Mutating a minibinder against a YacC family pilotin-like protein

The starting design is a 91-residue minibinder with four helices, modelled against a mostly helical YacC family pilotin-like protein from Enterobacterales.

Target: MKKFLQLMCLSTLLTWSASSLALTESEAEDMADLTAVFVFLKNDCGYQNLPNGQIRRALVFFAQQNQWDLSNYETYNMKALGEDSYRDLSGIAIPTAKKCKALARDSLSLLAYVK

Starting design: SSDDSDDDDFKALEELADELKKDVLSVVRNGTIDDDDDDDDEALEEALEAAERADDDDDDDDDEFDRKYKEYLANGGGNPLDLLRFLRRLR

In silico complex, binder last:
């Protein structure tokens, strides 16, 4: 019974030294990428009726499932990151219909899991 | 300067980003999202059905994208971030 406490103490020491940054730039970019994907679906793929409330819950749920720490989220310019991501997605030289089909398959299923 | 349809595209993104920021701040400060959402299960179901019809329409476009996309799916694709990374690699 008490031998498990010794193992947990070792793990606890490692976690204390690793908590210097909350949300990393890579994680913030991932949130911006997801935002841009759903806007692309609404604006460019004909899914204009997607409910924004469910999109937002799906994005928060995704961050929580990945155990991202959102405490510093407001330090990022998410509008600028999202606009960069949307511009990049729109500019990928693949026919829009193919982008829409693939993105809808993976993105809309995310919404279905959180409803 | 001139009328830009780009501004209209970014308006939708900026609105979603602002709303998302409010939800994130609520989770950080209160542990929950406020119950001020506009859910529409019918709209989501219609979107899922439309996506299924589009997927059913296209079985044999044998271009390079289609072959690589099948390979991506076989390798355990399944979230929008992995798909976006895949799309960026095809540039």

The binder's first helix lies along target residues including Val39, Arg56 and Tyr86, while its fourth meets target Leu34 and Leu103. The two middle helices and acidic loops reach further sites, including target Lys98 and Lys101. All structures and outcomes here are predictions from modelled complexes, not measurements. Mutated residues always belong to the binder, and each mutant is compared with the parent sequence, the best design so far.

What happens with serine in place of Ala47, which touches target Tyr47, and alanine in place of Leu83, which rests on target Ala102, Leu103 and Asp106?

Prediction: The modelled interface is about as good as before, and the parent sequence stays. Ser47 adds target Leu108, while Ala83 keeps only Leu103. Leucine's bulk seems dispensable here.

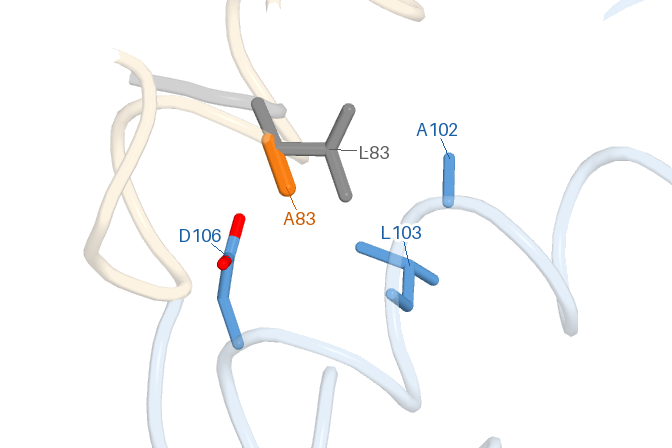
Alanine replaces Leu83 near target Ala102, Leu103 and Asp106, with the old side chain gray, the new orange and the target blue. The close-ups each come from a single predicted structure, whose polar contacts are dashed; the text goes by what most predictions agree on, which may be fewer bonds.

What about tryptophan in place of Leu16, glutamine in place of Glu19 and asparagine in place of Leu81? Leu16 sits among target Thr35, Val39, Asn52, Ile55 and Arg56. Glu19 pairs with target Arg56, and Leu81 touches target Asp30, Leu34 and Phe62.

Prediction: This mutant scores far below the parent sequence and is dropped. Trp16 trades target Asn52 for Leu59, Gln19 loses the salt bridge, and Asn81 keeps only Phe62. Crowding, lost charge and lost hydrophobic contact could each contribute.

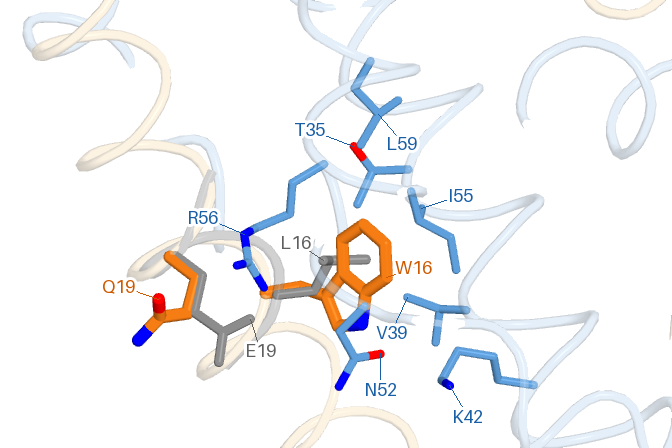
Tryptophan replaces Leu16 and glutamine replaces Glu19 near target Val39, Ile55, Arg56 and Leu59.

How does the binder fare with asparagine in place of that same Leu16 and glutamate in place of Asp18, which forms a salt bridge with target Lys79?

Prediction: The modelled interface deteriorates, so neither is kept. Asn16 touches only target Thr35, and Glu18 has no lasting partner. A short polar side chain probably fills the leucine's largely hydrophobic site poorly.

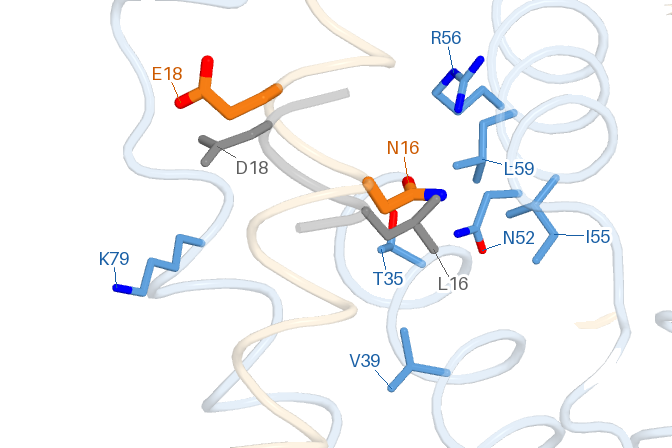
Asparagine replaces Leu16 and glutamate replaces Asp18 near target Thr35, Ile55 and Lys79.

And if glutamate in place of Asp18 comes instead with asparagine in place of Tyr69, which lies against target Ala102?

Prediction: The pair is expected to hurt and is discarded. Glu18 holds the Lys79 salt bridge this time, while Asn69 leaves Ala102 and hydrogen-bonds to target Arg105. Losing the ring is a plausible cause, though the mutations are not separated.

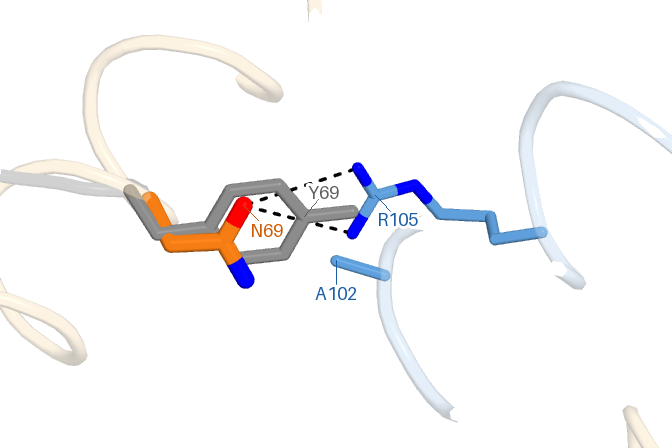
Asparagine replaces Tyr69 near target Ala102 and Arg105.

What comes of isoleucine in place of Leu13, nestled against target Ala36, Val39, Gly82, Glu83 and Tyr86, with glutamate in place of Arg29, which grazes target Glu74?

Prediction: The effect is neutral, leaving the parent sequence in place. Ile13 keeps those neighbours and adds target Thr35, so a similar hydrophobic shape appears to serve. Glu29 makes no regular contact.

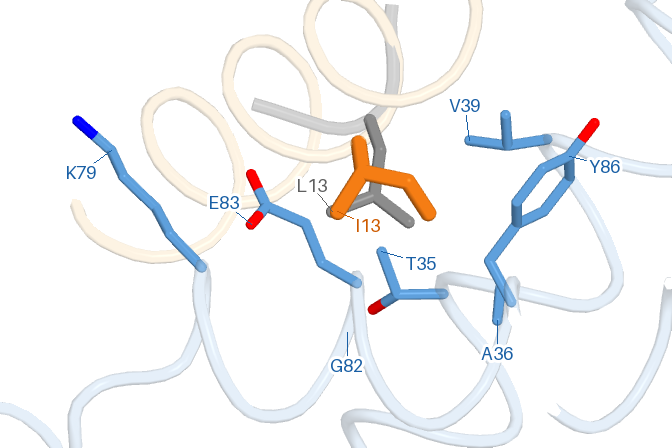
Isoleucine replaces Leu13 among target Thr35, Ala36, Val39 and Tyr86.

What follows from phenylalanine in place of Asp39, valine in place of Leu44 and arginine in place of Glu52? Asp39, in a loop, pairs with target Arg57. Leu44 touches target Leu111 and Lys115, and Glu52 has no steady partner.

Prediction: The modelled interface improves, and this mutant becomes the parent sequence. Phe39 spreads over target Gly53, Gln54, Arg57 and Lys115, Val44 meets Pro51 and Leu111, and Arg52 stays unengaged. Broader packing may outweigh the lost salt bridge, but no single mutation can be credited.

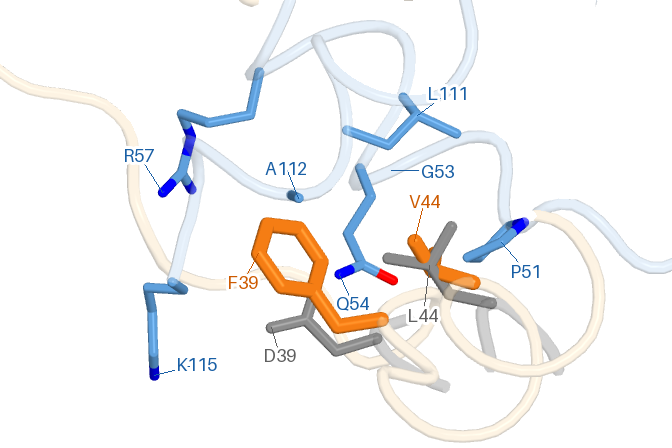
Phenylalanine replaces Asp39 and valine replaces Leu44 near target Pro51, Gln54, Arg57 and Leu111.

What about valine in place of both Ala12 and the new Phe39, plus isoleucine in place of Leu48? Ala12 skims target Val39 and Asn43, and Leu48 touches target Leu108.

Prediction: The mutant scores level with the parent sequence, which stands. Binder Val12 meets target Val39, Ile48 keeps Leu108, and the binder's Val39 holds only Gln54 and Arg57. An aromatic ring seems optional at position 39.

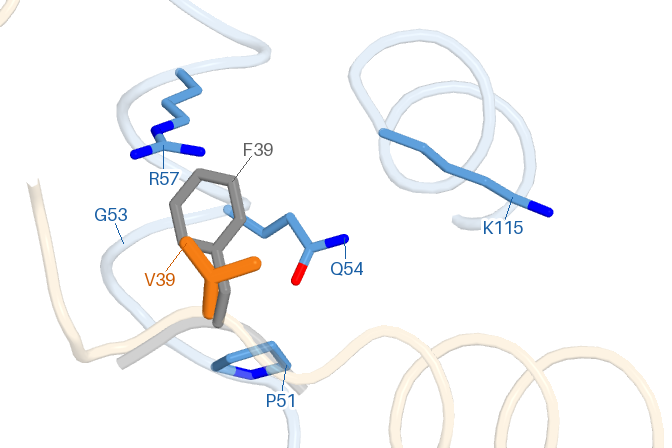
Valine replaces Phe39 near target Gln54, Arg57 and Lys115.

What is the effect of methionine in place of Ala51, lightly touching target Tyr47, Ala104 and Leu108, and aspartate in place of Leu73, which brushes target Arg105?

Prediction: Little changes, and neither is adopted. Met51 settles against all three neighbours and Arg105, and Asp73 forms a salt bridge with that arginine. These added contacts do not explain the flat result.

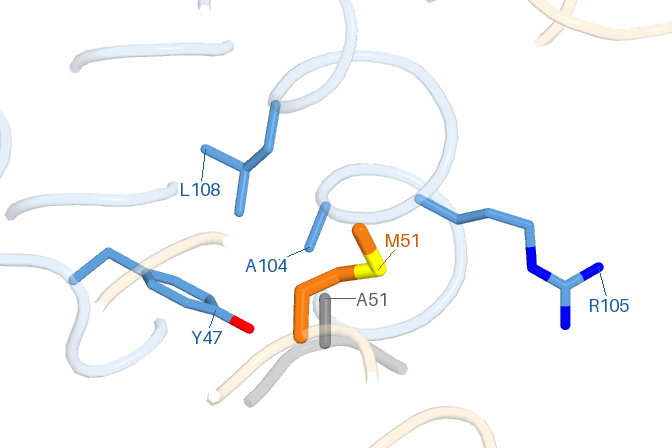
Methionine replaces Ala51 near target Tyr47, Ala104, Arg105 and Leu108.

What if tyrosine in place of Glu14 accompanies alanine in place of Leu83? Glu14 touches target Lys79 and sits near the like-charged Glu83. Leu83 still contacts target Ala102, Leu103 and Asp106.

Prediction: The predicted effect is positive, and both pass into the parent sequence. Tyr14 lies against Lys79 and Glu83 and hydrogen-bonds to the latter, while Ala83 again keeps only Leu103. Since the earlier Ala83 mutant was neutral, relief of charge repulsion at position 14 is the likelier explanation, though it is not tested alone.

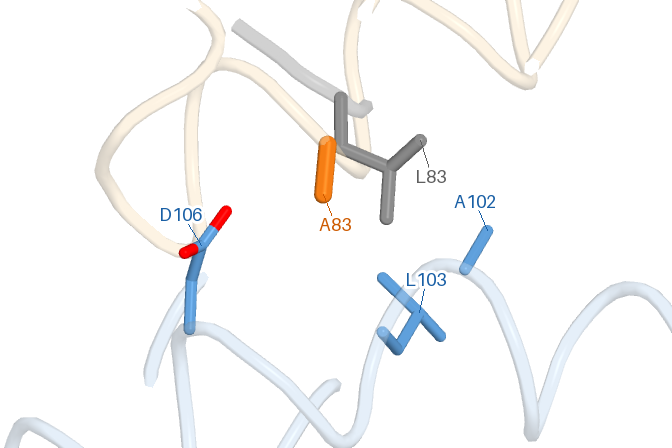
Alanine replaces Leu83 beside target Ala102, Leu103 and Asp106.

How about isoleucine in place of Leu16, now against target Thr35, Ile55 and Arg56, and serine in place of Gly78, at the fringe of target Asp106?

Prediction: The result is essentially a tie, and the parent sequence remains. Ile16 touches target Asn52 and Ile55, and Ser78 stays marginal. Isoleucine probably preserves enough of leucine's size and hydrophobicity.

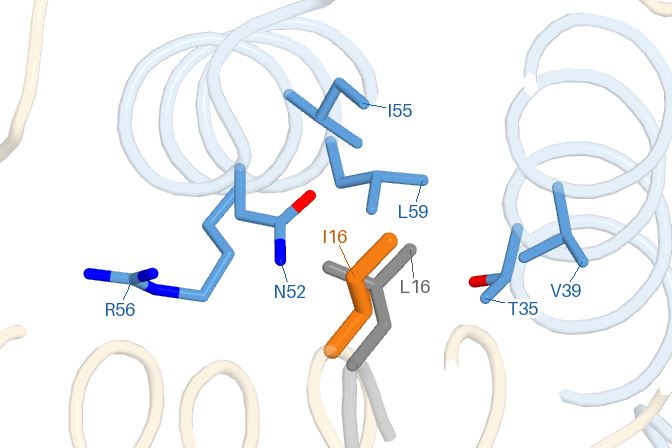
Isoleucine replaces Leu16 near target Asn52, Ile55 and Arg56.

What happens with phenylalanine in place of Leu25, glutamate in place of Leu81 and threonine in place of Leu87? Leu25 touches target Glu74, Leu81 meets target Asp30, Leu34 and Phe62, and Leu87 meets target Lys99, Ala102 and Leu103.

Prediction: This is expected to be a much weaker binder and is set aside. The binder shifts on the target, Phe25 and Glu81 lose steady contact, and Thr87 only grazes target Leu103 and Asp106. Polar replacements probably loosen the fourth helix, and target Asp30 may repel Glu81.

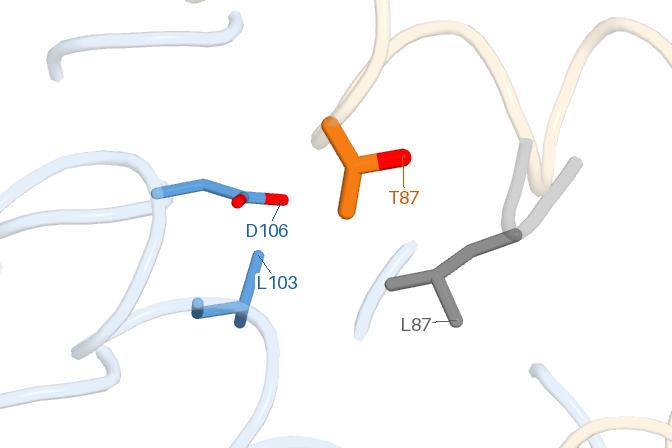
Threonine replaces Leu87 near target Leu103 and Asp106, with the old binder laid onto the new pose.

What about proline in place of Asp9, again with isoleucine in place of Leu16? Asp9 hydrogen-bonds to target Asn43 and Tyr86, close to the like-charged Asp44.

Prediction: The modelled interface holds steady, so nothing is carried forward. Pro9 rests on Tyr86 and bonds to Asn43 through its backbone, perhaps making the aspartate unnecessary. Ile16 again meets target Asn52 and Ile55.

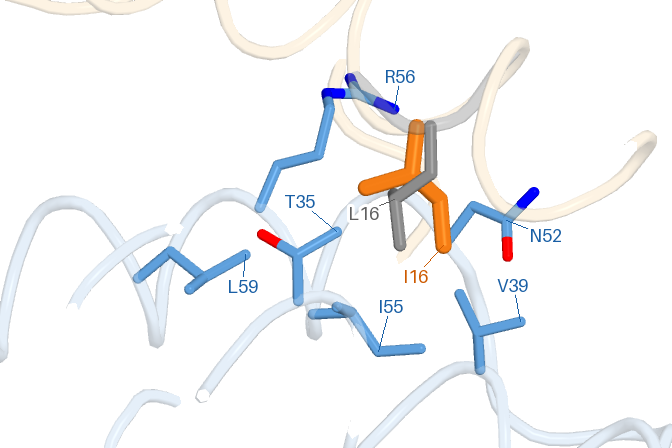
Isoleucine replaces Leu16 among target Thr35, Asn52 and Ile55.

What comes of threonine in place of that Asp9, lysine in place of Ala17 and leucine in place of Pro80? Ala17 is just within reach of target Lys79, and Pro80 touches target Leu34, Asp106 and Ser107.

Prediction: They are expected neither to help nor to hurt, and are not retained. Thr9 keeps target Asn43 and Tyr86, Lys17 lies along Lys79, and Leu80 trades Ser107 for Phe38 and Phe62. Its added packing may be offset by the binder's lost Asp18 salt bridge.

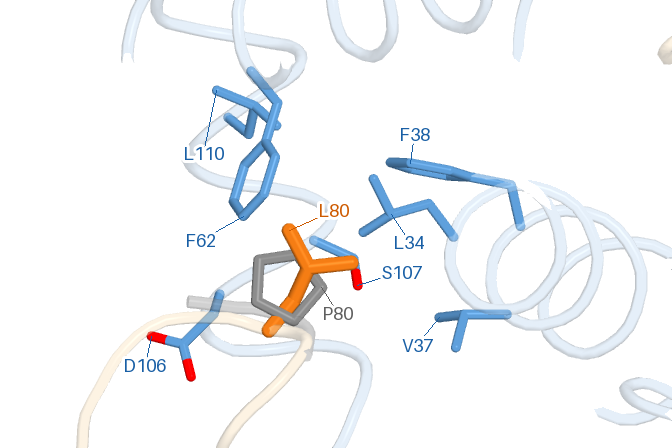
Leucine replaces Pro80 near target Leu34, Phe38, Phe62 and Asp106.

How does the design respond to glutamate in place of Asp61, currently without a steady partner, and tyrosine in place of Leu87, which sits on target Lys99, Ala102 and Leu103?

Prediction: The predicted effect is strongly negative, and the parent sequence stays. Glu61 remains unengaged, while Tyr87 gives up Leu103 and reaches target Ile92 and Ile94. Together with the threonine mutant, this suggests a site suited to leucine's size and hydrophobicity.

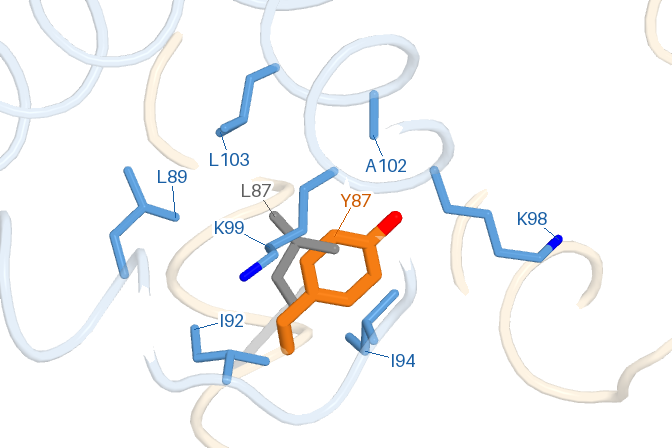
Tyrosine replaces Leu87 among target Ile92, Ile94, Lys99, Ala102 and Leu103.

What about phenylalanine in place of Tyr69, now against target Lys101 and Ala102, and glutamine in place of Arg91, which pairs with target Asp88?

Prediction: No real difference emerges, and neither is taken up. Phe69 keeps both neighbours, suggesting that the ring matters more than the hydroxyl. Gln91 trades the salt bridge for contact with target Ile92.

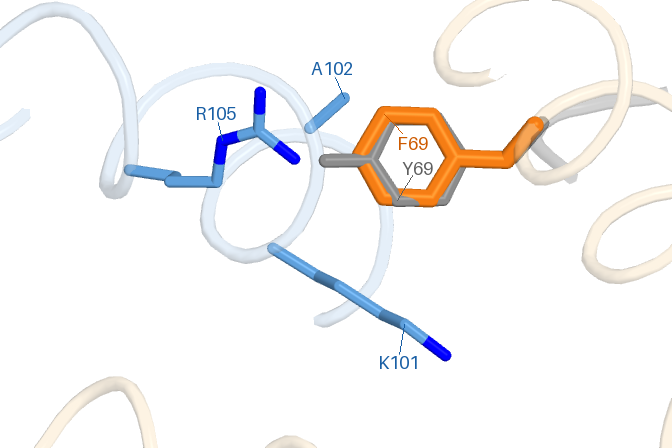
Phenylalanine replaces Tyr69 near target Lys101, Ala102 and Arg105.

What follows from phenylalanine in place of Tyr14, glycine in place of Ala50 and glutamate in place of Asp63? Tyr14 hydrogen-bonds to target Glu83, Ala50 skims target Tyr47, and Asp63 pairs with target Lys98.

Prediction: The mutant scores about the same, so the parent sequence is unchanged. Phe14 still covers target Lys79 and Glu83, while Gly50 and Glu63 lack steady contacts. Both the hydrogen bond and this salt bridge appear expendable.

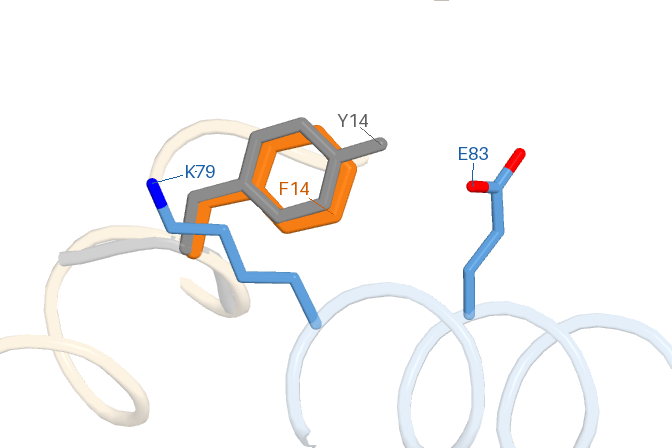
Phenylalanine replaces Tyr14 beside target Lys79 and Glu83.

The best design carries Tyr14, Phe39, Val44, Arg52 and Ala83. It scores far above the start, and its interface is predicted with confidence.

Final design: SSDDSDDDDFKALYELADELKKDVLSVVRNGTIDDDDDFDDEAVEEALEAARRADDDDDDDDDEFDRKYKEYLANGGGNPLDALRFLRRLR

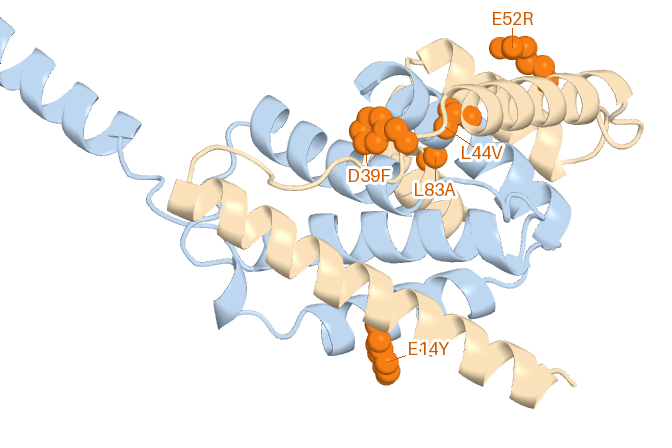
The final complex shows the target in pale blue, the binder in pale orange and the changed side chains as orange spheres.

What does this target want from a binder? The predictions favor medium-sized hydrophobic side chains at the core: leucine or isoleucine at binder positions 13 and 16, Leu81 against target Leu34 and Phe62, and Leu87 against target Ala102 and Leu103. They also favor uncharged rings at 14, beside target Glu83, and at 69, over target Ala102. Phenylalanine or valine suits position 39 alongside Val44, and alanine suffices at 83.

They disfavor asparagine or tryptophan at 16, asparagine at 69, polar residues at 81, and threonine or tyrosine at 87, although each was tried only alongside other mutations. Several peripheral salt bridges appear replaceable, and extra contacts do not always improve predicted binding.